The target was a gamma-glutamylcyclotransferase from Hyphomicrobiales, possibly a single domain of that protein. The site lay mostly on β-strands and partly on loops, offering a largely nonpolar surface interspersed with polar side chains and accessible backbone groups.

Target sequence: MPLHFAYGSNMDAAAMARRCPHSRFLGRARLPRWRFVTLPSGFASVMADNRSSVHGALWDVPVSDIMALDRYEQVGQGLYVKKIIPVLREPFGSAPALVYIGAAANQGAAAPGYLVDILAAAQALELPPAYIGYLSHLLAEQRKGQRG

Starting minibinder, 66 residues: PTIAEQREMNKEHLDWVFAEYGENFTEDQQEKYDQLVDILENSYNSLESVEKFDEILIDLVHSVQQ

Backbone model:
Amino acid sequence: MPLHFAYGSNMDAAAMARRCPHSRFLGRARLPRWRFVTLPSGFASVMADNRSSVHGALWDVPVSDIMALDRYEQVGQGLYVKKIIPVLREPFGSAPALVYIGAAANQGAAAPGYLVDILAAAQALELPPAYIGYLSHLLAEQRKGQRG
Amino acid sequence: PTIAEQREMNKEHLDWVFAEYGENFTEDQQEKYDQLVDILENSYNSLESVEKFDEILIDLVHSVQQ
Repeated sequence: MPLHFAYGSNMDAAAMARRCPHSRFLGRARLPRWRFVTLPSGFASVMADNRSSVHGALWDVPVSDIMALDRYEQVGQGLYVKKIIPVLREPFGSAPALVYIGAAANQGAAAPGYLVDILAAAQALELPPAYIGYLSHLLAEQRKGQRG
Repeated sequence: PTIAEQREMNKEHLDWVFAEYGENFTEDQQEKYDQLVDILENSYNSLESVEKFDEILIDLVHSVQQ
């Protein structure tokens, strides 16, 4: 069954239960050599970056729920492509994971509340403090730009 | 999972990598693939060997997806 690496809204267990009711949380994982970004659409993506990692959740998603996940990523997130990329599981081991990557190459501001929701999910997962700090920094920078 | 279970998952994953990209491996990519096969067959029995496998696998996949 396909594994899904979630770095955005699918890190939220309640949201994932609604979208993919038959999925199972497998634990925390890291996507090495990628960086979390926000897109002009207002949603999240990842970009290749040899010096960064993205942290998130790994899900076992049955084929029946993959169609729902694909619809969500297309309707609510703009154009996303799917890739199979190795992620590193806690406590050890790599796994091939389905990752949704935004097709747009440029960065932009997240939709209102979106980074707040992602930050809350990341905190609930107890992702590494340095990574939570990075997400917090992105939110703070966005708020300065919006007030400014 | 156990190391034995992780070995089976990685064998399936490595087979997929070869099926998807193997026709076009460069000499360096083929060497990395051969190292991964060797580790799975002969030395995948400790956390150190799991981490070594993972490092090479990530390098290979990044290389073929560039």

Nothing was measured in the laboratory; all structures and outcomes here were computed predictions.

The starting binder met the target with helices 1 and 3. From helix 1, M9, H13 and W16 lay across target A95, P96, P86 and I84, while Q6 and N10 hydrogen-bonded to target S94. From helix 3, D54 also bonded to S94, I58 rested against target P32, P86 and L88, and D59 formed a salt bridge with target R33. Each trial altered the best design so far, called the parent.

Trial 1 combined D54→Y with D59→E, and the predicted effect was to reduce binding greatly. In the parent, D54 lay against target L88 and hydrogen-bonded to the side chain and backbone of target S94. The variant could not be placed reliably, so its contacts were unknown. Glutamate kept the charge that had paired with target R33, making the bulky tyrosine the likelier cause, although the trial did not separate them.

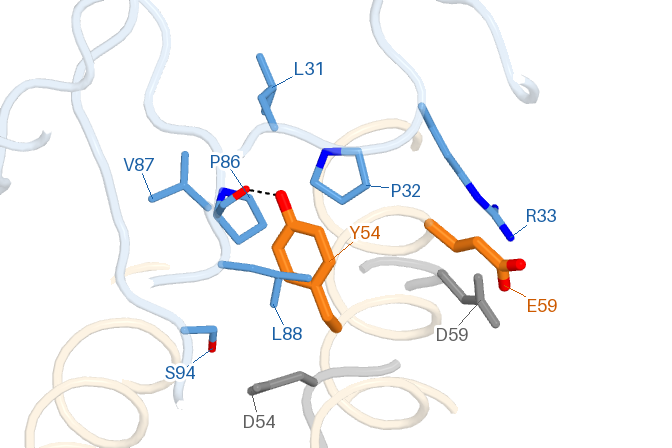
Binder D54→Y and D59→E near target R33, L88 and S94, with old side chains gray, new ones orange and target residues blue. Each close-up shows one of several predicted models, with close polar atoms joined by dashes; only those that persist from model to model count as bonds in the text.

In trial 2, I3→N and D54→N were predicted to render the binder far less potent at binding than the parent. No dependable arrangement of the complex emerged. I3 had supplied a nonpolar contact to target F92, for which asparagine seemed a poor substitute. At position 54, asparagine preserved size but removed the charge and turned a hydrogen-bond acceptor into a donor. Either change could have been responsible.

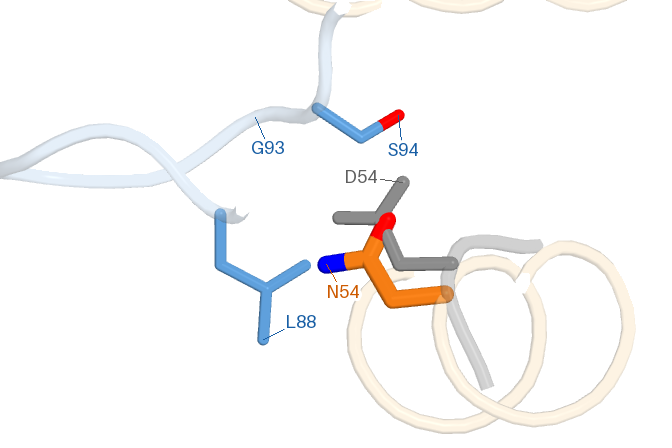
Binder D54→N beside target L88, G93 and S94.

Carrying L57→D, the binder of trial 3 was expected to attach much less firmly. Leucine had only grazed target P86 and S94. Aspartate did contact P86, but binder Q6 and N10 lost their hydrogen bonds to S94, and binder H13 parted from P86. A carboxylate is costly to shield from water, and placing one here plausibly unsettled helix 1.

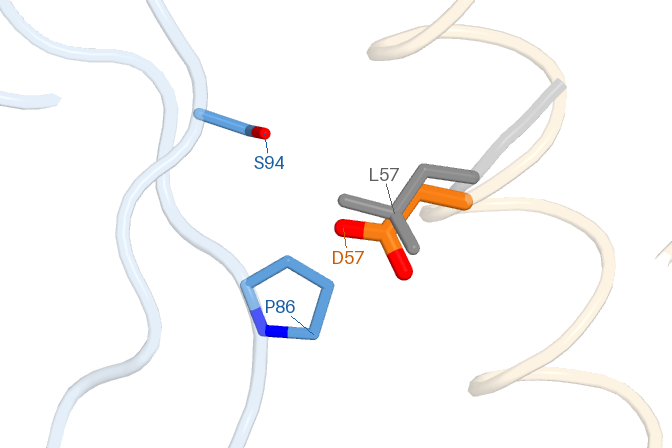
Binder L57→D with target P86 and S94.

In the modelled complex of trial 4, the variant with D54→R and Q65→N bound far less favorably than the parent. Its position on the target was uncertain. Arginine put a long, positive side chain where a short acid had bonded to target S94, and asparagine shortened the amide that had reached the backbone of target I84. Both interactions may have suffered.

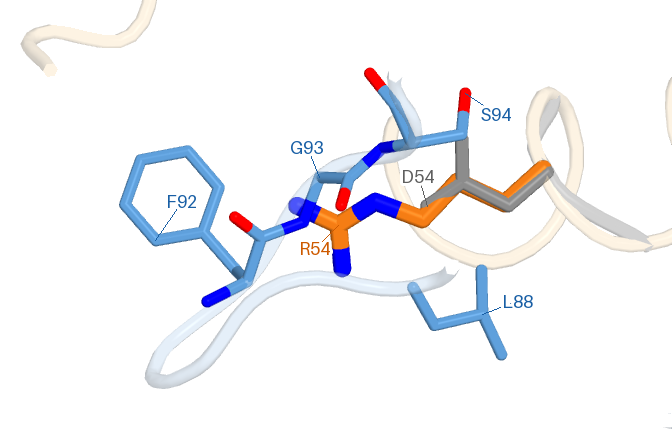
Binder D54→R, overlaid on the parent's pose, with target L88, F92, G93 and S94.

Trial 5 set D54→E against the parent, and its computed binding was far inferior. Again there was no trustworthy placement. Glutamate kept the negative charge and added only a methylene group, so charge alone was insufficient. The inference was that bonding to target S94 while fitting beside L88 depended on the shorter reach of aspartate.

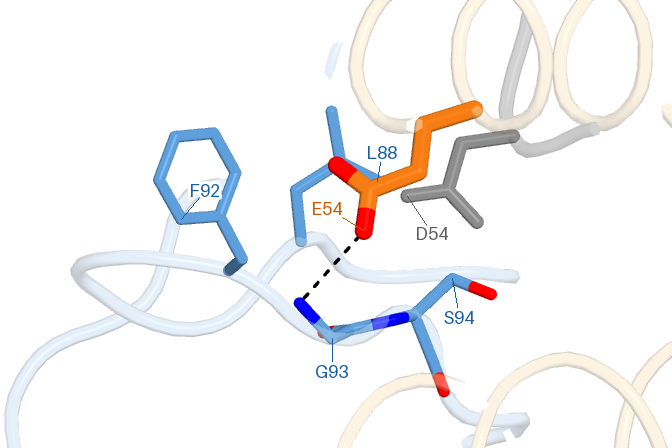
Binder D54→E among target L88, F92, G93 and S94.

In trial 6, K52→E was beneficial for predicted binding. Neither lysine nor glutamate made lasting contact with the target, although binder M9 gained a contact with target P96. The charge reversal might have acted through overall electrostatics or the binder's own fold, but the contacts did not explain it. This variant became the parent.

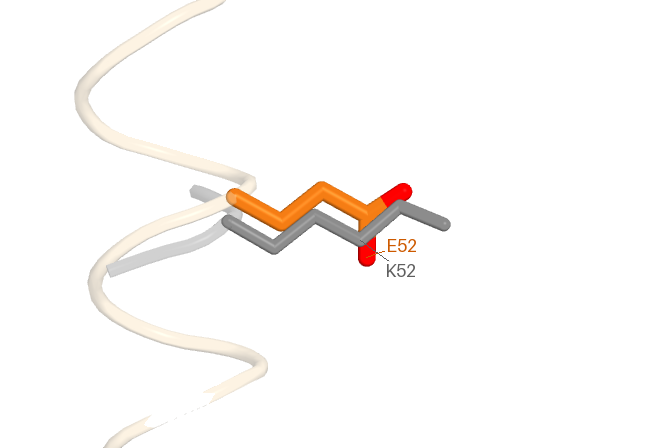
Binder K52→E, with no target residue near enough to be drawn.

What I58→Y and D59→S did in trial 7 was to cut predicted binding sharply. In the parent, I58 nestled among target P32, R33, P86 and L88, and D59 paired with R33. The variant found no reliable seat. Tyrosine may have been too large for that space, and serine could not form a salt bridge, but their shares of the loss were unresolved.

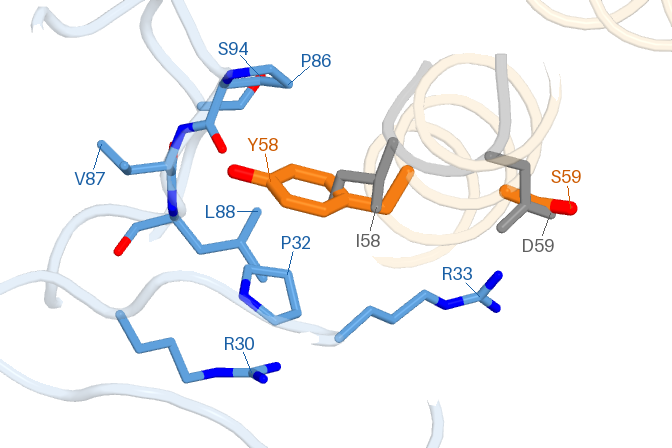
Binder I58→Y and D59→S near target P32, R33, P86 and L88.

Trial 8 introduced H13→F and Q65→L, which were predicted to make a more potent binder than the parent. Phenylalanine kept histidine's contacts with target P86 and P96 and added I84. Leucine exchanged glutamine's hydrogen bond to the I84 backbone for contact with target I85, and binder H62 gained a hydrogen bond to the backbone of target R33. Both replacements put nonpolar groups against nonpolar surface, a likely source of the gain, though neither could be credited alone. They were carried forward with E52 in the new parent.

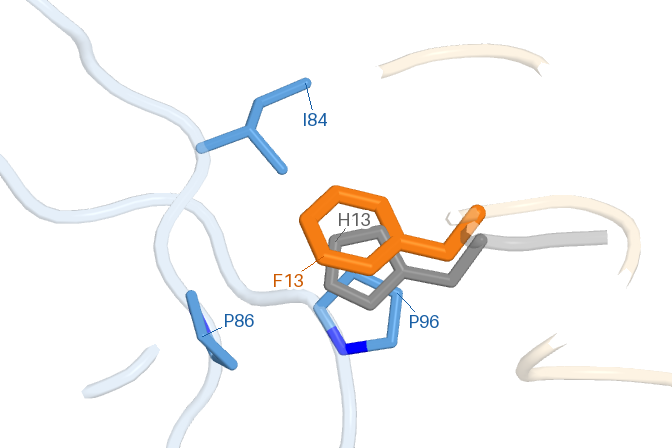
Binder H13→F with target I84, P86 and P96.

With L65→R, in trial 9, the binder was expected to hold the target much less firmly. Leucine had rested on target I85, whereas arginine found no stable partner. Binder H62 also lost its backbone bond to target R33, and binder I58 left target P86. Arginine probably suited the nonpolar patch poorly, and nearby target K83 may have repelled it.

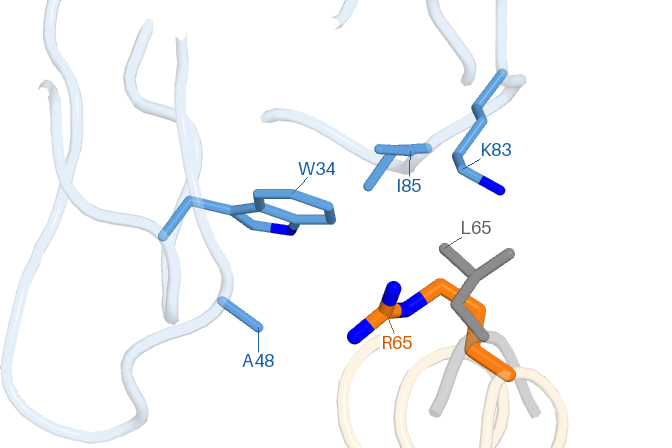
Binder L65→R near target W34, A48, K83 and I85.

Modelled with the target in trial 10, the L57→V variant bound less favorably than the parent. L57 in this parent sat against target P86, but the shorter valine only brushed P86 and S94. Binder Q6 lost a hydrogen bond to target R89, and binder V50 lost contact with target F92. Together with the earlier aspartate, this suggested that position 57 needed both nonpolar character and reach.

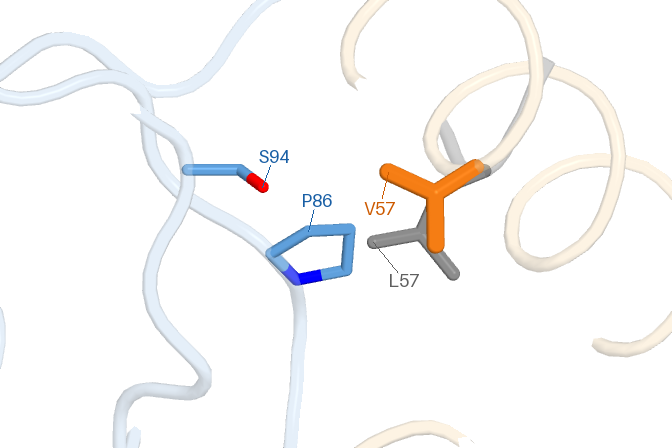
Binder L57→V beside target P86 and S94.

When trial 11 compared I58→Q with the parent, predicted binding proved much poorer. Isoleucine had bridged target P32, P86 and L88. Glutamine stayed against P32 and hydrogen-bonded to the P86 backbone, but gave up the remaining packing, and binder N10 lost its bond to target S94. The new polar contact apparently did not repay the loss of nonpolar burial.

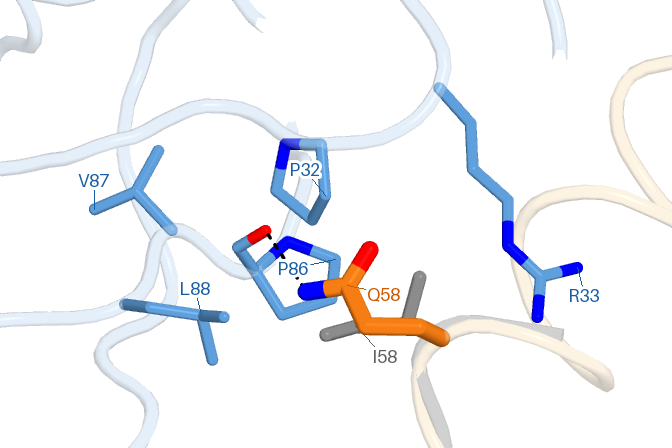
Binder I58→Q among target P32, R33, P86 and L88.

In trial 12, F13→Y with L65→A was very harmful to computed binding. Tyrosine retained the ring contacts with target I84, P86 and P96 and added a hydrogen bond to the I84 backbone. Alanine lost the contact with target I85, although its backbone bonded to target K83. The cost may have come from burying a hydroxyl, from removing leucine's bulk, or from both. Added hydrogen bonds were evidently no guarantee of improvement.

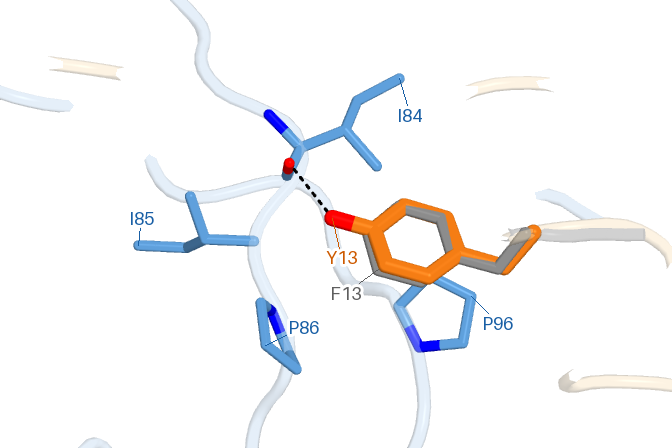
Binder F13→Y with target I84, I85, P86 and P96.

The effect of F13→M in trial 13 was to lower predicted binding substantially. Methionine kept target P86 and P96 but left I84, touching S94 and A95 instead. Binder M9 lost its contacts with A95 and P96, and binder D54 lost its bond to the S94 backbone. The flexible chain seemed to intrude on its neighbors where the flat ring had not.

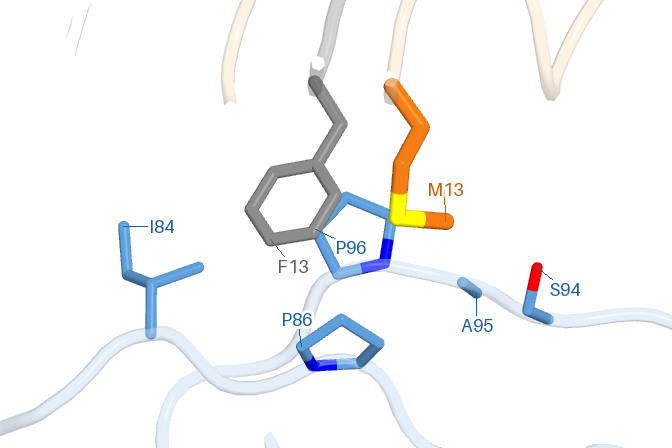
Binder F13→M near target I84, P86, S94, A95 and P96.

Trial 14 paired F13→L with V61→T, leaving the binder, by prediction, far less potent at binding. Leucine touched target S94 and P96 but no longer I84 or P86, while threonine kept valine's contact with P86. Binder M9 and D54 suffered the same losses as with methionine. That resemblance pointed toward position 13, without excluding a cost from the more polar threonine.

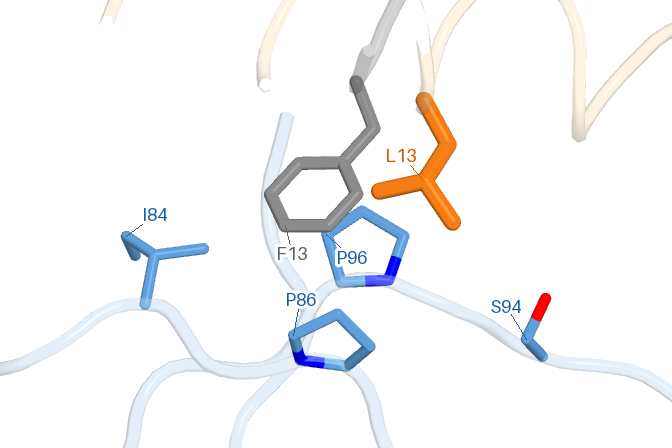
Binder F13→L with target I84, P86, S94 and P96.

Bearing W16→I and I58→L, the binder of trial 15 was expected to attach far more weakly. Tryptophan had covered target I84, whereas the smaller isoleucine made no persistent contact. Leucine at 58 kept target P32 and P86 but lost L88. Binder H62 came away from target R33, which gained a salt bridge with binder E55. Both replacements were nonpolar, so size or shape probably mattered at one or both positions.

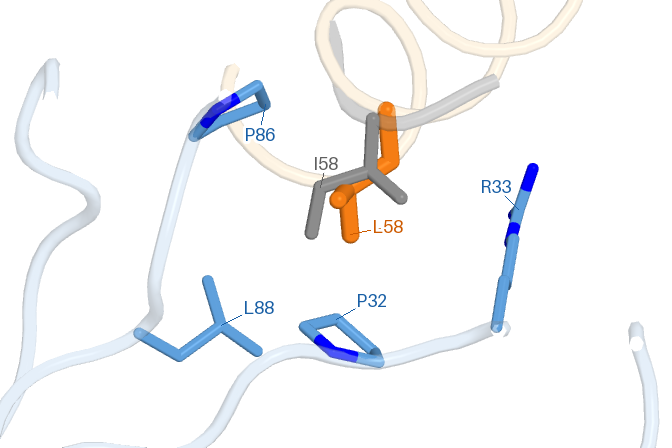
Binder I58→L beside target P32, R33, P86 and L88.

In the computed complex of trial 16, the variant with M9→D and F13→L bound much less favorably than the parent. Methionine had lain over target A95 and P96, which offered a carboxylate little, and aspartate held no contact. Leucine again left target I84 and P86 for S94, and binder D54 again lost its bond to the S94 backbone. The recurrence implicated leucine, although it was never tested alone.

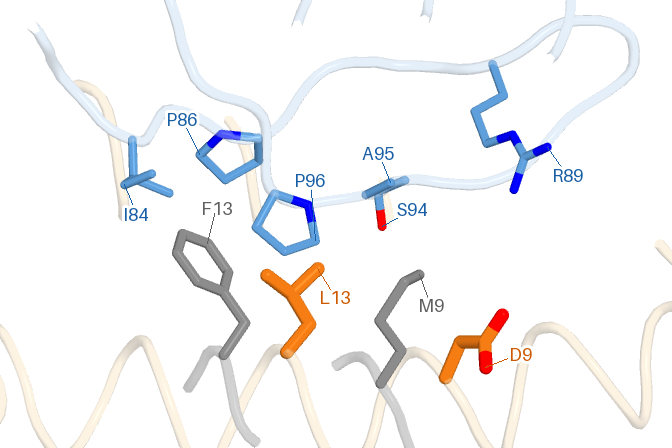
Binder M9→D and F13→L near target I84, P86, S94, A95 and P96.

Trial 17 weighed P1→V with D59→N against the parent, and predicted binding was about the same. Proline had leaned on target R89, while valine only skimmed R89 and F92. Asparagine replaced the salt bridge to target R33 with a hydrogen bond. Unless opposing effects cancelled, neither the terminal proline nor the charge at 59 was essential. The parent was retained.

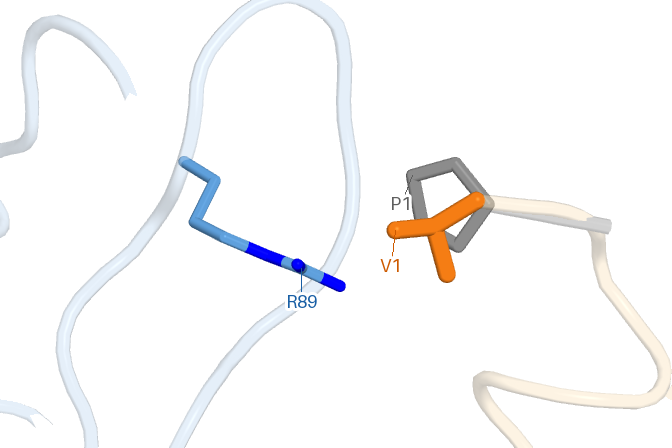
Binder P1→V beside target R89.

For modelled binding, L47→Q with D54→Y in trial 18 was severely detrimental. L47 had contacted target F92, and D54 had engaged target L88 and S94, but the variant gave no credible complex to inspect. Tyrosine at 54 was shared with trial 1 and was the natural suspect, though a polar glutamine beside F92 could also have contributed.

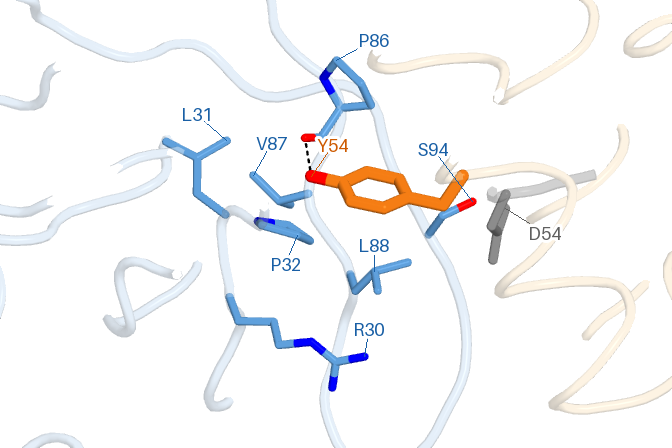
Binder D54→Y near target P32, P86, L88 and S94.

What D54→G did in trial 19 was to weaken predicted binding greatly. Glycine scarcely reached target S94, and aspartate's hydrogen bonds and its contact with target L88 disappeared. Binder Q6 moved its bonding from target R89 and S94 to the F92 backbone. Since glycine could not crowd the site, the result suggested that aspartate's own interactions mattered, although glycine may also have loosened the helix.

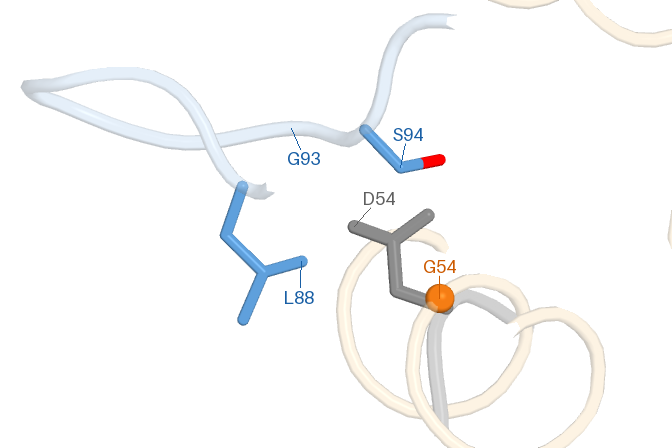
Binder D54→G with target L88, G93 and S94.

The best design overall was that of trial 8, carrying K52→E, H13→F and Q65→L. It was predicted to bind far better than the starting design, with a confidently modelled interface.

Final sequence: PTIAEQREMNKEFLDWVFAEYGENFTEDQQEKYDQLVDILENSYNSLESVEEFDEILIDLVHSVLQ

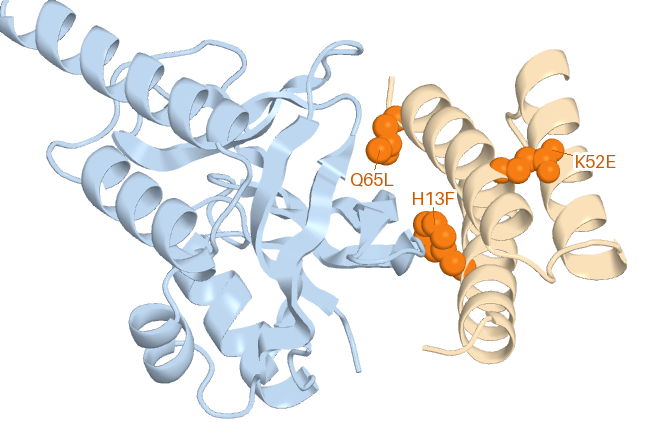
The whole final complex, with the target pale blue, the binder pale orange and the side chains that differ from the start as orange spheres.

The predictions favored a precise polar anchor surrounded by well-fitted nonpolar side chains. The anchor was binder D54, bonded to the side chain and backbone of target S94 and supported by binder Q6 and N10. Every variant that altered it fared far worse, including the single replacements with glutamate and glycine.

Around that anchor, the preferred binder had phenylalanine at 13 spanning target I84, P86 and P96, isoleucine at 58 among target P32, P86 and L88, leucine at 57 reaching target P86, and leucine at 65 on target I85. Binder M9, W16, L47 and V61 extended this surface, though none was tested alone. Glutamate was preferred to lysine at binder position 52, away from the interface, while positions 1 and 59 tolerated the changes tried together there.

The predictions argued against resizing the anchor, putting charge at binder positions 57 or 65, shortening 57, exchanging the ring at 13 for a flexible chain, and trading the nonpolar fit at 58 for a hydrogen bond.